Researcher: The target is tRNA_anti-like, from Bacteroidota: MLKKRKFFWWGILLLLMIGISWGYYLYQKPHQSAAGESANVTIEADSLYTQYASNEKACDGKYMGKVLEVSGKLAEIQRNGPSEVWILATNGAGGGGINCQLFTGEKVPEPRPKPGDKVTIKGRCTGWLVMDVTLSDCVVEK

The starting minibinder is: SPYYYPYPAGSPDYFMYRIMDLALKGKKERKIAKKRFKKLLKIYPNPEYYPHKEDFEFLKKFLEELD

Structure prediction before any mutation:
Amino acid sequence: MLKKRKFFWWGILLLLMIGISWGYYLYQKPHQSAAGESANVTIEADSLYTQYASNEKACDGKYMGKVLEVSGKLAEIQRNGPSEVWILATNGAGGGGINCQLFTGEKVPEPRPKPGDKVTIKGRCTGWLVMDVTLSDCVVEK
Amino acid sequence: SPYYYPYPAGSPDYFMYRIMDLALKGKKERKIAKKRFKKLLKIYPNPEYYPHKEDFEFLKKFLEELD
């Protein structure tokens, strides 16, 4: 009886550990392979802004959490310590833009773009804040 | 530059002054600015977020006159 109880509990522990490991593996694996679900969307800053300004909820469903490659005219660069925010201008109604938070320590291609230049920025869409589309972990592309 | 403001991007003051510039462009822009201002106050409701009280009160009154 006691030896059968010890084997029973060891069997339960083993199954629990297998289940936890398998559950953790499946949870991790879909997120890692979700790179294939995270299609690179290429879009102009004006188009992205106009869509978001007209229907935030639909755009959140379409773009939020996805990696976007956004092209537009650079309006402003703000530096805050190691952080940089690049603002892309838009010509859409509502006076908004694309707020691109650079990945910390991101190396910018030489020569560095200046306000007025057309640039392409790739980042993860984090949604809409008041009047701007927001991107995080951004990189500047040539 | 139409996007240059002396406040950190994404801050309440940054948005307040961008909304004010929008509102002053024309009647169509003023309607949009009113919508933006309501969203701003929903996200940043604390009056302490707006240290420039005269500019804040001007914008609030200016947008209310749309009605």
């Amino acid at each position: 009886m006691l030896k059968k109880r010890k084997f029973f509990w060891w069997g339960i522990l083993l199954l629990l550990m297998i289940g936890i490991s398998w559950g953790y593996y499946l949870y991790q694996k879909p997120h890692q392979s979700a790179a294939g679900e995270s299609a690179n969307v290429t879009i102009e800053a004006d188009s992205l802004y106009t869509q978001y300004a007209s229907n935030e909820k639909a755009c959140d469903g379409k773009y939020m959490g996805k990696v976007l490659e956004v092209s537009g005219k650079l309006a402003e660069i703000q530096r805050n310590g190691p952080s940089e925010v690049w603002i892309l201008a838009t010509n859409g109604a509502g006076g908004g833009g694309i707020n691109c938070q650079l990945f910390t320590g991101e190396k910018v291609p030489e020569p560095r773009p200046k306000p007025g230049d057309k640039v392409t920025i790739k980042g993860r869409c984090t949604g809409w804040l008041v009047m701007d589309v927001t991107l995080s972990d951004c990189v500047v592309e040539k | 530059s139409p996007y240059y403001y002396p406040y950190p991007a994404g801050s309440p003051d940054y948005f307040m002054y961008r909304i004010m510039d929008l509102a002053l462009k024309g009647k169509k822009e003023r309607k949009i600015a009113k919508k933006r201002f309501k969203k701003l106050l929903k996200i940043y409701p604390n009056p302490e977020y707006y240290p420039h009280k005269e500019d804040f009160e001007f914008l609030k009154k200016f947008l209310e006159e749309l009605d």

Modeller: All structures and binding outcomes here are computed, and none is measured.

Researcher: The first mutant is P8→H/I32→Q. Binder loop residue P8 grazes target Q78, and I32, in helix 2, rests on target A93 and G94. Should I expect binding to change?

Modeller: Yes, the prediction is much worse. H8 meets target N80, Q32 keeps only target G94, and binder Y3 and Y7 lose hydrogen bonds to target T90 and Q78. Removing the rigid proline may loosen the binder's loop.

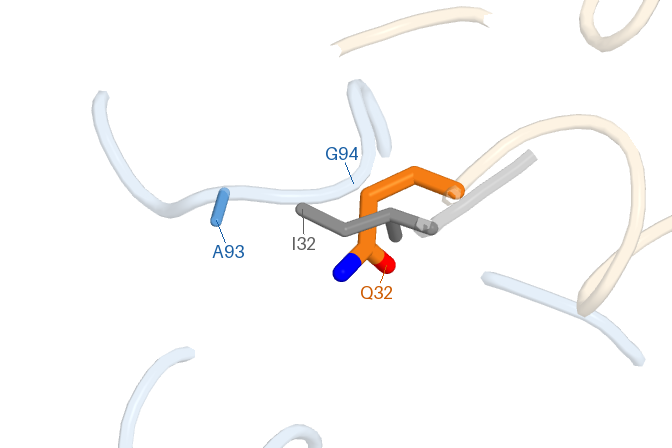
I32→Q beside target A93 and G94, with the old side chain gray, the new one orange and target residues blue. These views use one predicted model apiece and draw its polar contacts as dashes; a bond that most other predictions lack is treated as absent in the text.

Researcher: In the binder's loop, A9 makes a backbone hydrogen bond to target Q78, while L22, in helix 1, lies against target G94. What is the expected outcome of A9→V/L22→Y?

Modeller: Probably improved binding, so this becomes the parent sequence. V9 keeps the bond and nestles against target Q78, V85 and N99. Y22 adds a hydrogen bond to the target's G94 backbone. Fuller packing, the new bond or both could explain the gain.

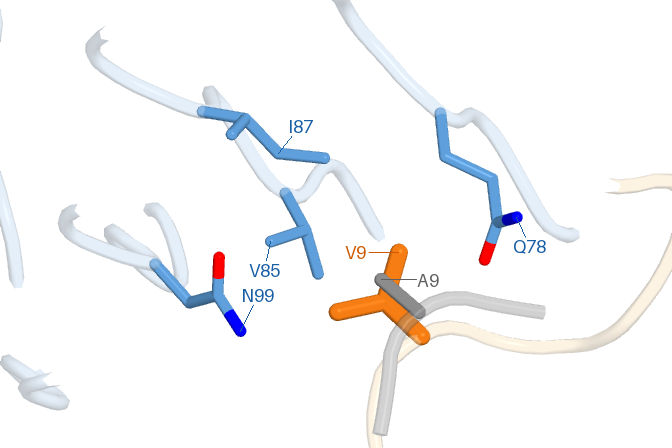
A9→V among target Q78, V85, I87 and N99.

Researcher: Binder R18, in helix 1, forms a salt bridge with target D132, hydrogen-bonds to the G95 backbone and touches M131. Binder L40, in helix 2, contacts target V130. Does R18→E/L40→H tend to improve or spoil binding?

Modeller: It is predicted to spoil it badly. No reliable bound arrangement emerges, so the new contacts are unknown. Glutamate plausibly repels target D132, and histidine may suit the nonpolar V130 less than leucine does.

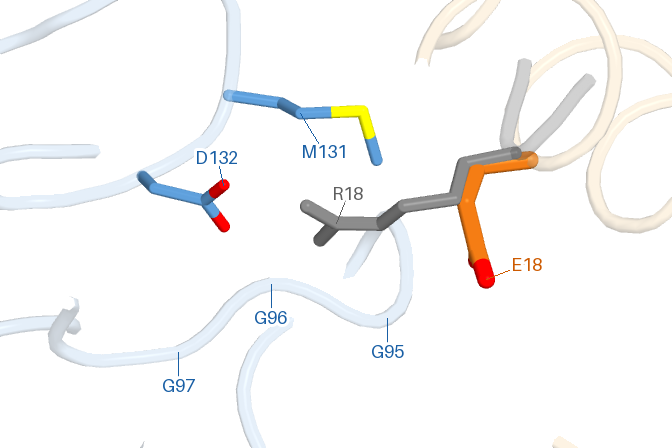
R18→E overlaid on the parent pose, near target G95, M131 and D132.

Researcher: Binder F15, in helix 1, covers target L129, V130 and M131, beside the salt bridge made by binder R18. Tell me if F15→I/R18→M compromises binding.

Modeller: Yes, predicted binding is severely compromised. I15 misses target M131, while M18 touches it but makes neither of arginine's polar bonds. Nonpolar contact probably cannot replace those bonds, though losing the ring may also matter.

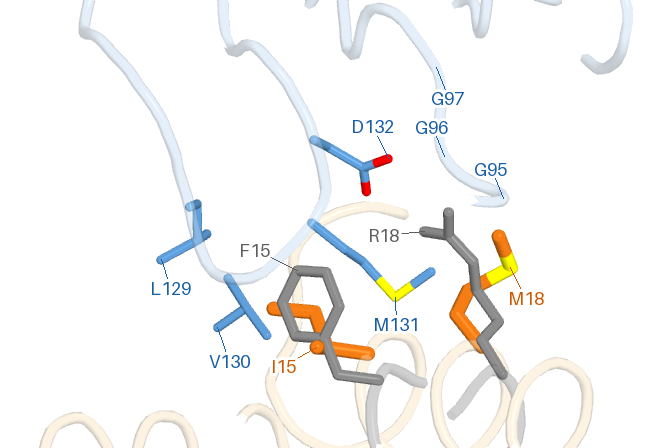
F15→I/R18→M with target G95, L129, V130, M131 and D132.

Researcher: F15→W/K39→Y enlarges that ring on the target's L129–M131 patch and replaces a helix 2 lysine that pairs with target E56. Should I expect binding to stay intact?

Modeller: No, expect a large change for the worse. W15 keeps the patch and reaches target D132, while Y39 trades the salt bridge for contact with target V130. Binder V9 and R18 lose hydrogen bonds, suggesting that added bulk displaces neighbours, on top of the lost charge.

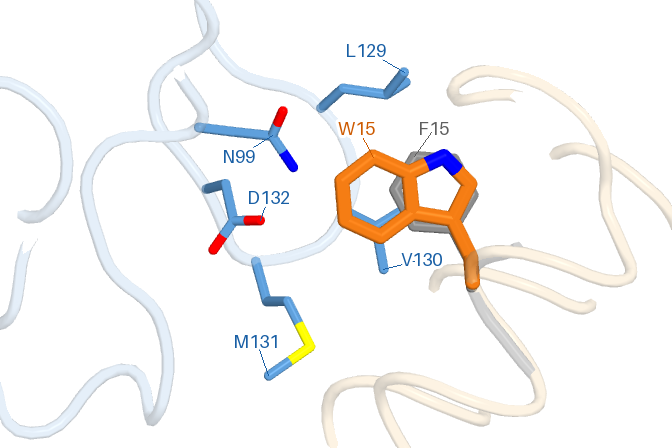
F15→W near target L129 through D132, with the old binder overlaid on the new pose.

Researcher: Binder Y22 hydrogen-bonds to target G94, and binder L40 sits against target V130. What outcome is expected from Y22→F/L40→F?

Modeller: Probably diminished binding. F22 lies along target G94 and G95 but has no hydroxyl for the bond, and F40 only skims target V130. Either loss could be responsible.

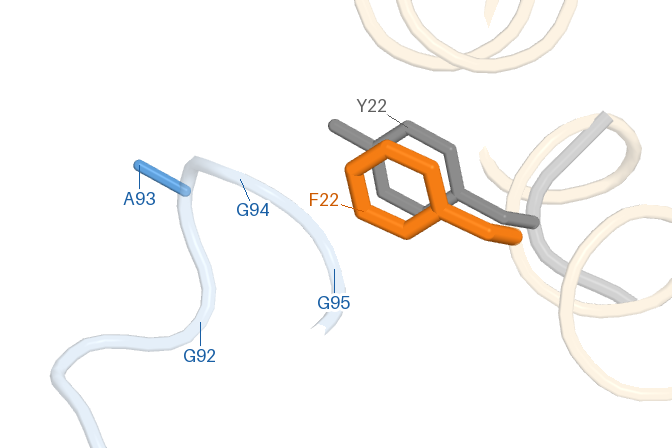
Y22→F beside target G92 through G95.

Researcher: Does F15→T/Y22→W tend to help or hurt? It replaces the binder's rings on the target's L129–M131 patch and G94.

Modeller: It hurts modelled binding greatly. T15 retains only target V130, and W22 spreads over target A93 through G95 without tyrosine's hydrogen bond. Small, polar threonine probably leaves the hydrophobic patch poorly covered.

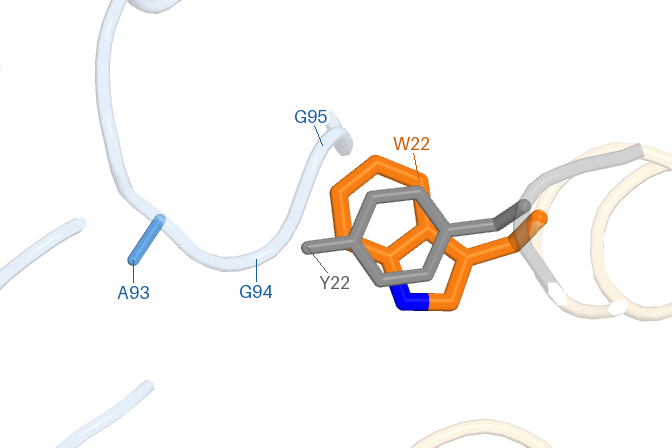
Y22→W beside target A93, G94 and G95.

Researcher: Tell me if F15→K/I32→K compromises binding. Binder F15 covers that same patch, while I32 now only brushes target A93 and G94.

Modeller: Yes, drastically, according to the prediction. The binder has no dependable placement, so contacts cannot explain the result. Burying lysine's charge against the hydrophobic patch would likely be costly.

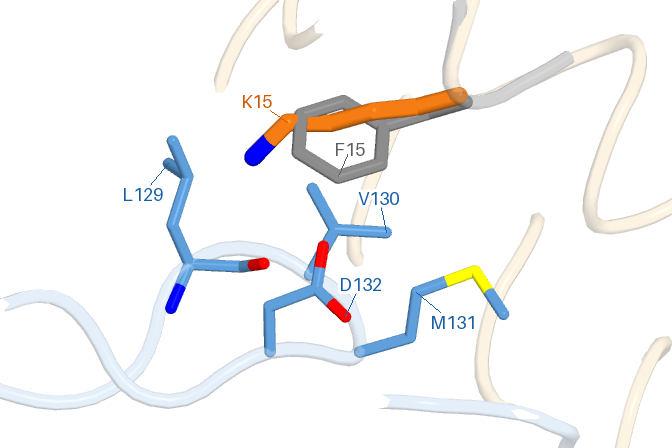
F15→K overlaid on the parent pose, near target L129 through D132.

Researcher: Binder Y14, in helix 1, lightly touches target I87, N99 and D132, and binder K39 pairs with target E56. Should I expect Y14→H/K39→V to change binding?

Modeller: Yes, expect a change for the worse. H14 only grazes target E76, Q78 and I87, and V39 scarcely reaches target V130. The missing salt bridge is a plausible cause, although binder Y3 also loses its bond to target T90.

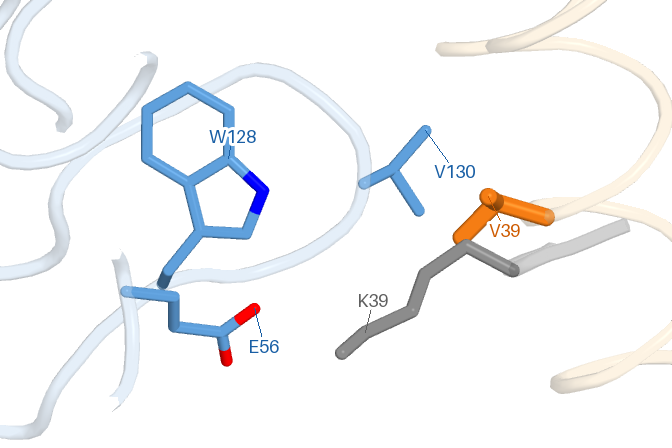
K39→V with target E56, W128 and V130.

Researcher: In the binder's loop, Y3 lies against target A75, I87, A89 and G96 and hydrogen-bonds to the T90 backbone. Binder V9 contacts target Q78, V85 and N99. What is expected of Y3→F/V9→K?

Modeller: Probably much weaker binding. The binder shifts, F3 finds no stable contact, and K9 moves to target L129 and T134. Removing the hydroxyl while putting a long, charged residue in valine's place may release both loop anchors.

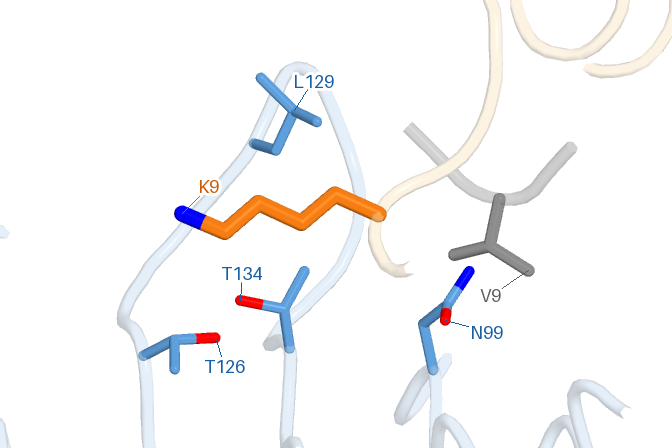
V9→K near target N99, T126, L129 and T134, with the old binder overlaid on the new pose.

Researcher: Binder R18 engages target G95, M131 and D132, and binder L40 meets target V130. Could you tell me whether R18→N/L40→H improves or spoils binding?

Modeller: It spoils predicted binding severely, leaving no trustworthy pose to inspect. Asparagine is neutral and probably too short to reproduce arginine's bonds, but the histidine may share the blame.

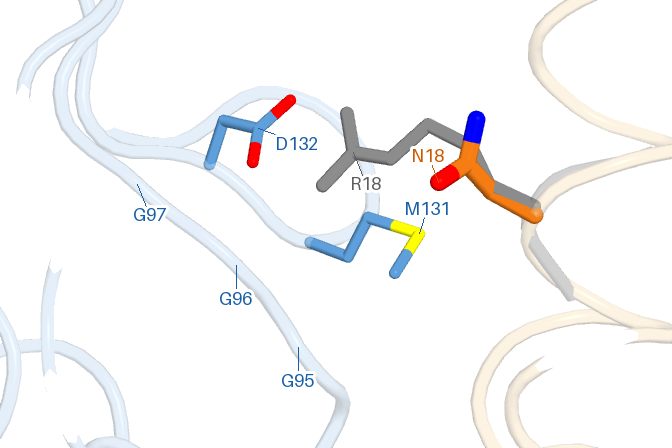
R18→N overlaid on the parent pose, near target G95, M131 and D132.

Researcher: In the binder's helix 2, K39 pairs with target E56 and I43 leans on target L129. Tell me if K39→R/I43→V compromises binding.

Modeller: It doesn't; it is predicted to strengthen it, and both swaps join the parent sequence. R39 keeps the salt bridge and adds contact with target V130, which V43 now touches instead of L129. Arginine's reach may let it serve both charge pairing and packing, though neither swap is tested alone.

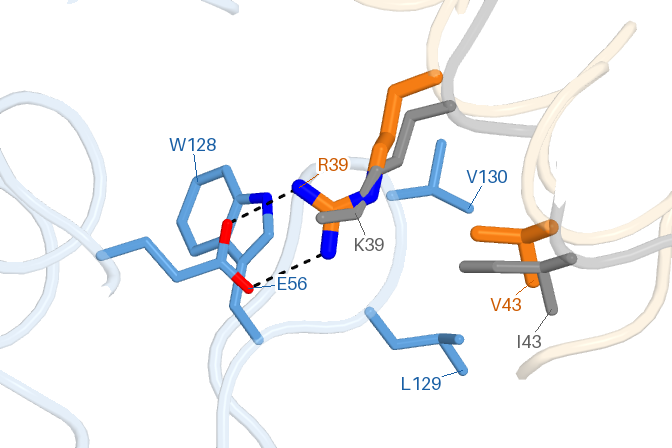
K39→R/I43→V with target E56, W128, L129 and V130.

Researcher: At the binder's tip, S1 hydrogen-bonds to the target's A75 backbone, while binder F15 still covers target L129 through M131. Should I expect S1→G/F15→M to leave binding intact?

Modeller: No, computed binding is far worse. G1 has no lasting contact, M15 misses target M131, and binder Y3 slips off target A75, I87 and A89. Glycine may let the loop fray, and flexible methionine may cover the patch less well than a ring.

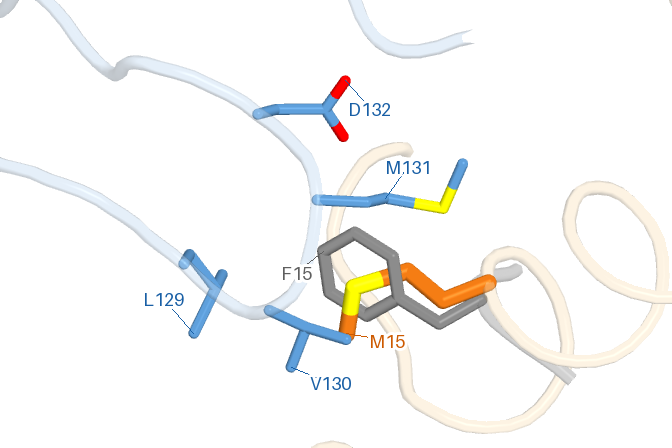
F15→M beside target L129 through D132.

Researcher: Binder R18 and R39 form salt bridges with target D132 and E56, respectively. What is the expected outcome of R18→N/R39→I?

Modeller: Probably greatly diminished binding. No convincing complex emerges to show new contacts. Neither replacement is charged, so giving up both salt bridges is a reasonable explanation.

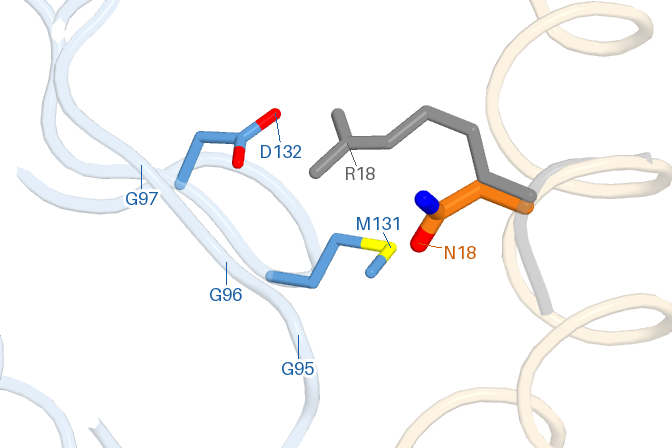
R18→N superimposed on the parent pose, with target G95 through G97, M131 and D132.

Researcher: Binder loop residues Y7 and V9 both make backbone hydrogen bonds to target Q78, and V9 also fits against target V85 and N99. Does Y7→R/V9→Y tend to improve or spoil binding?

Modeller: It tends to spoil it in the prediction. R7 loses its bond, while Y9 keeps its own, reaches target I87 and hydrogen-bonds to target D132. However, binder Y3 loses target A75, A89 and T90, so the local gains may come at the expense of the loop's overall fit.

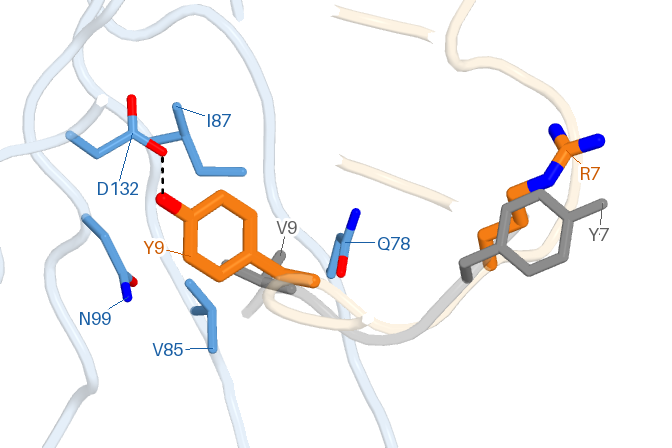
Y7→R/V9→Y among target Q78, V85, I87, N99 and D132.

Researcher: Binder S1 bonds to target A75, and binder R18 to target G95 and D132. Tell me if S1→H/R18→N compromises binding.

Modeller: Yes, predicted binding is weaker. H1 has no steady partner, N18 retains only target M131, and binder Y3 again loses contacts. The lost polar bonds probably contribute. The drop is smaller than in the other R18→N mutants, suggesting that the accompanying swaps matter too.

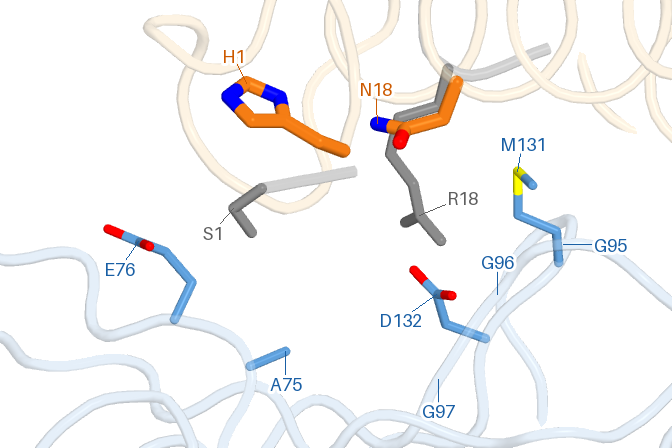
S1→H/R18→N with target A75, E76, G95, M131 and D132.

Researcher: Which design is best overall?

Modeller: The one carrying A9→V/L22→Y/K39→R/I43→V, predicted to bind far better than the start: SPYYYPYPVGSPDYFMYRIMDYALKGKKERKIAKKRFKRLLKVYPNPEYYPHKEDFEFLKKFLEELD

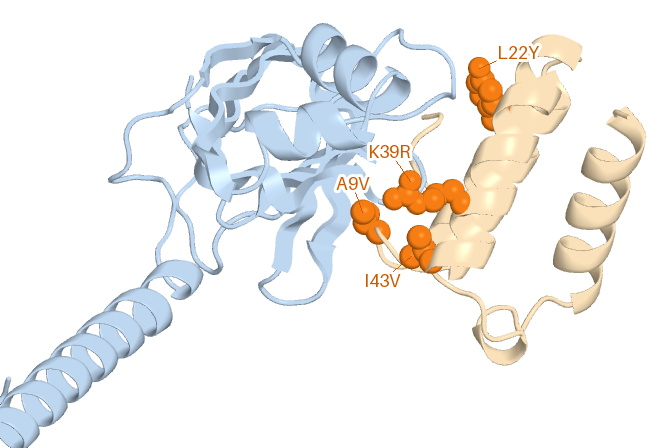
The final complex, with the target pale blue, the binder pale orange and side chains that differ from the start as orange spheres.

Researcher: What does this target want from a binder?

Modeller: The swaps come in pairs, so individual preferences are inferred. In the binder's loop, the predictions favor serine at 1 and tyrosine at 3 for bonds to the target backbone, with that ring against target A75, I87 and A89. They also favor compact, nonpolar valine at 9, with the backbone at 7 and 9 holding target Q78.

In helix 1, they favor phenylalanine at 15 on the target's hydrophobic L129–M131 patch, arginine at 18 for target D132 and G95, and tyrosine at 22 for target G94. In helix 2, they favor arginine at 39 opposite target E56, with leucine at 40 and valine at 43 on target V130. Binder R36 contacts target W128 and M131 but is never varied.

The predictions argue against removing either salt bridge, dropping the tyrosine hydroxyls at binder positions 3 and 22, replacing the proline at 8, or putting bulky or charged residues at 9. Every mutant that replaces binder F15, whether with something smaller, larger, more flexible or charged, is predicted to bind far worse.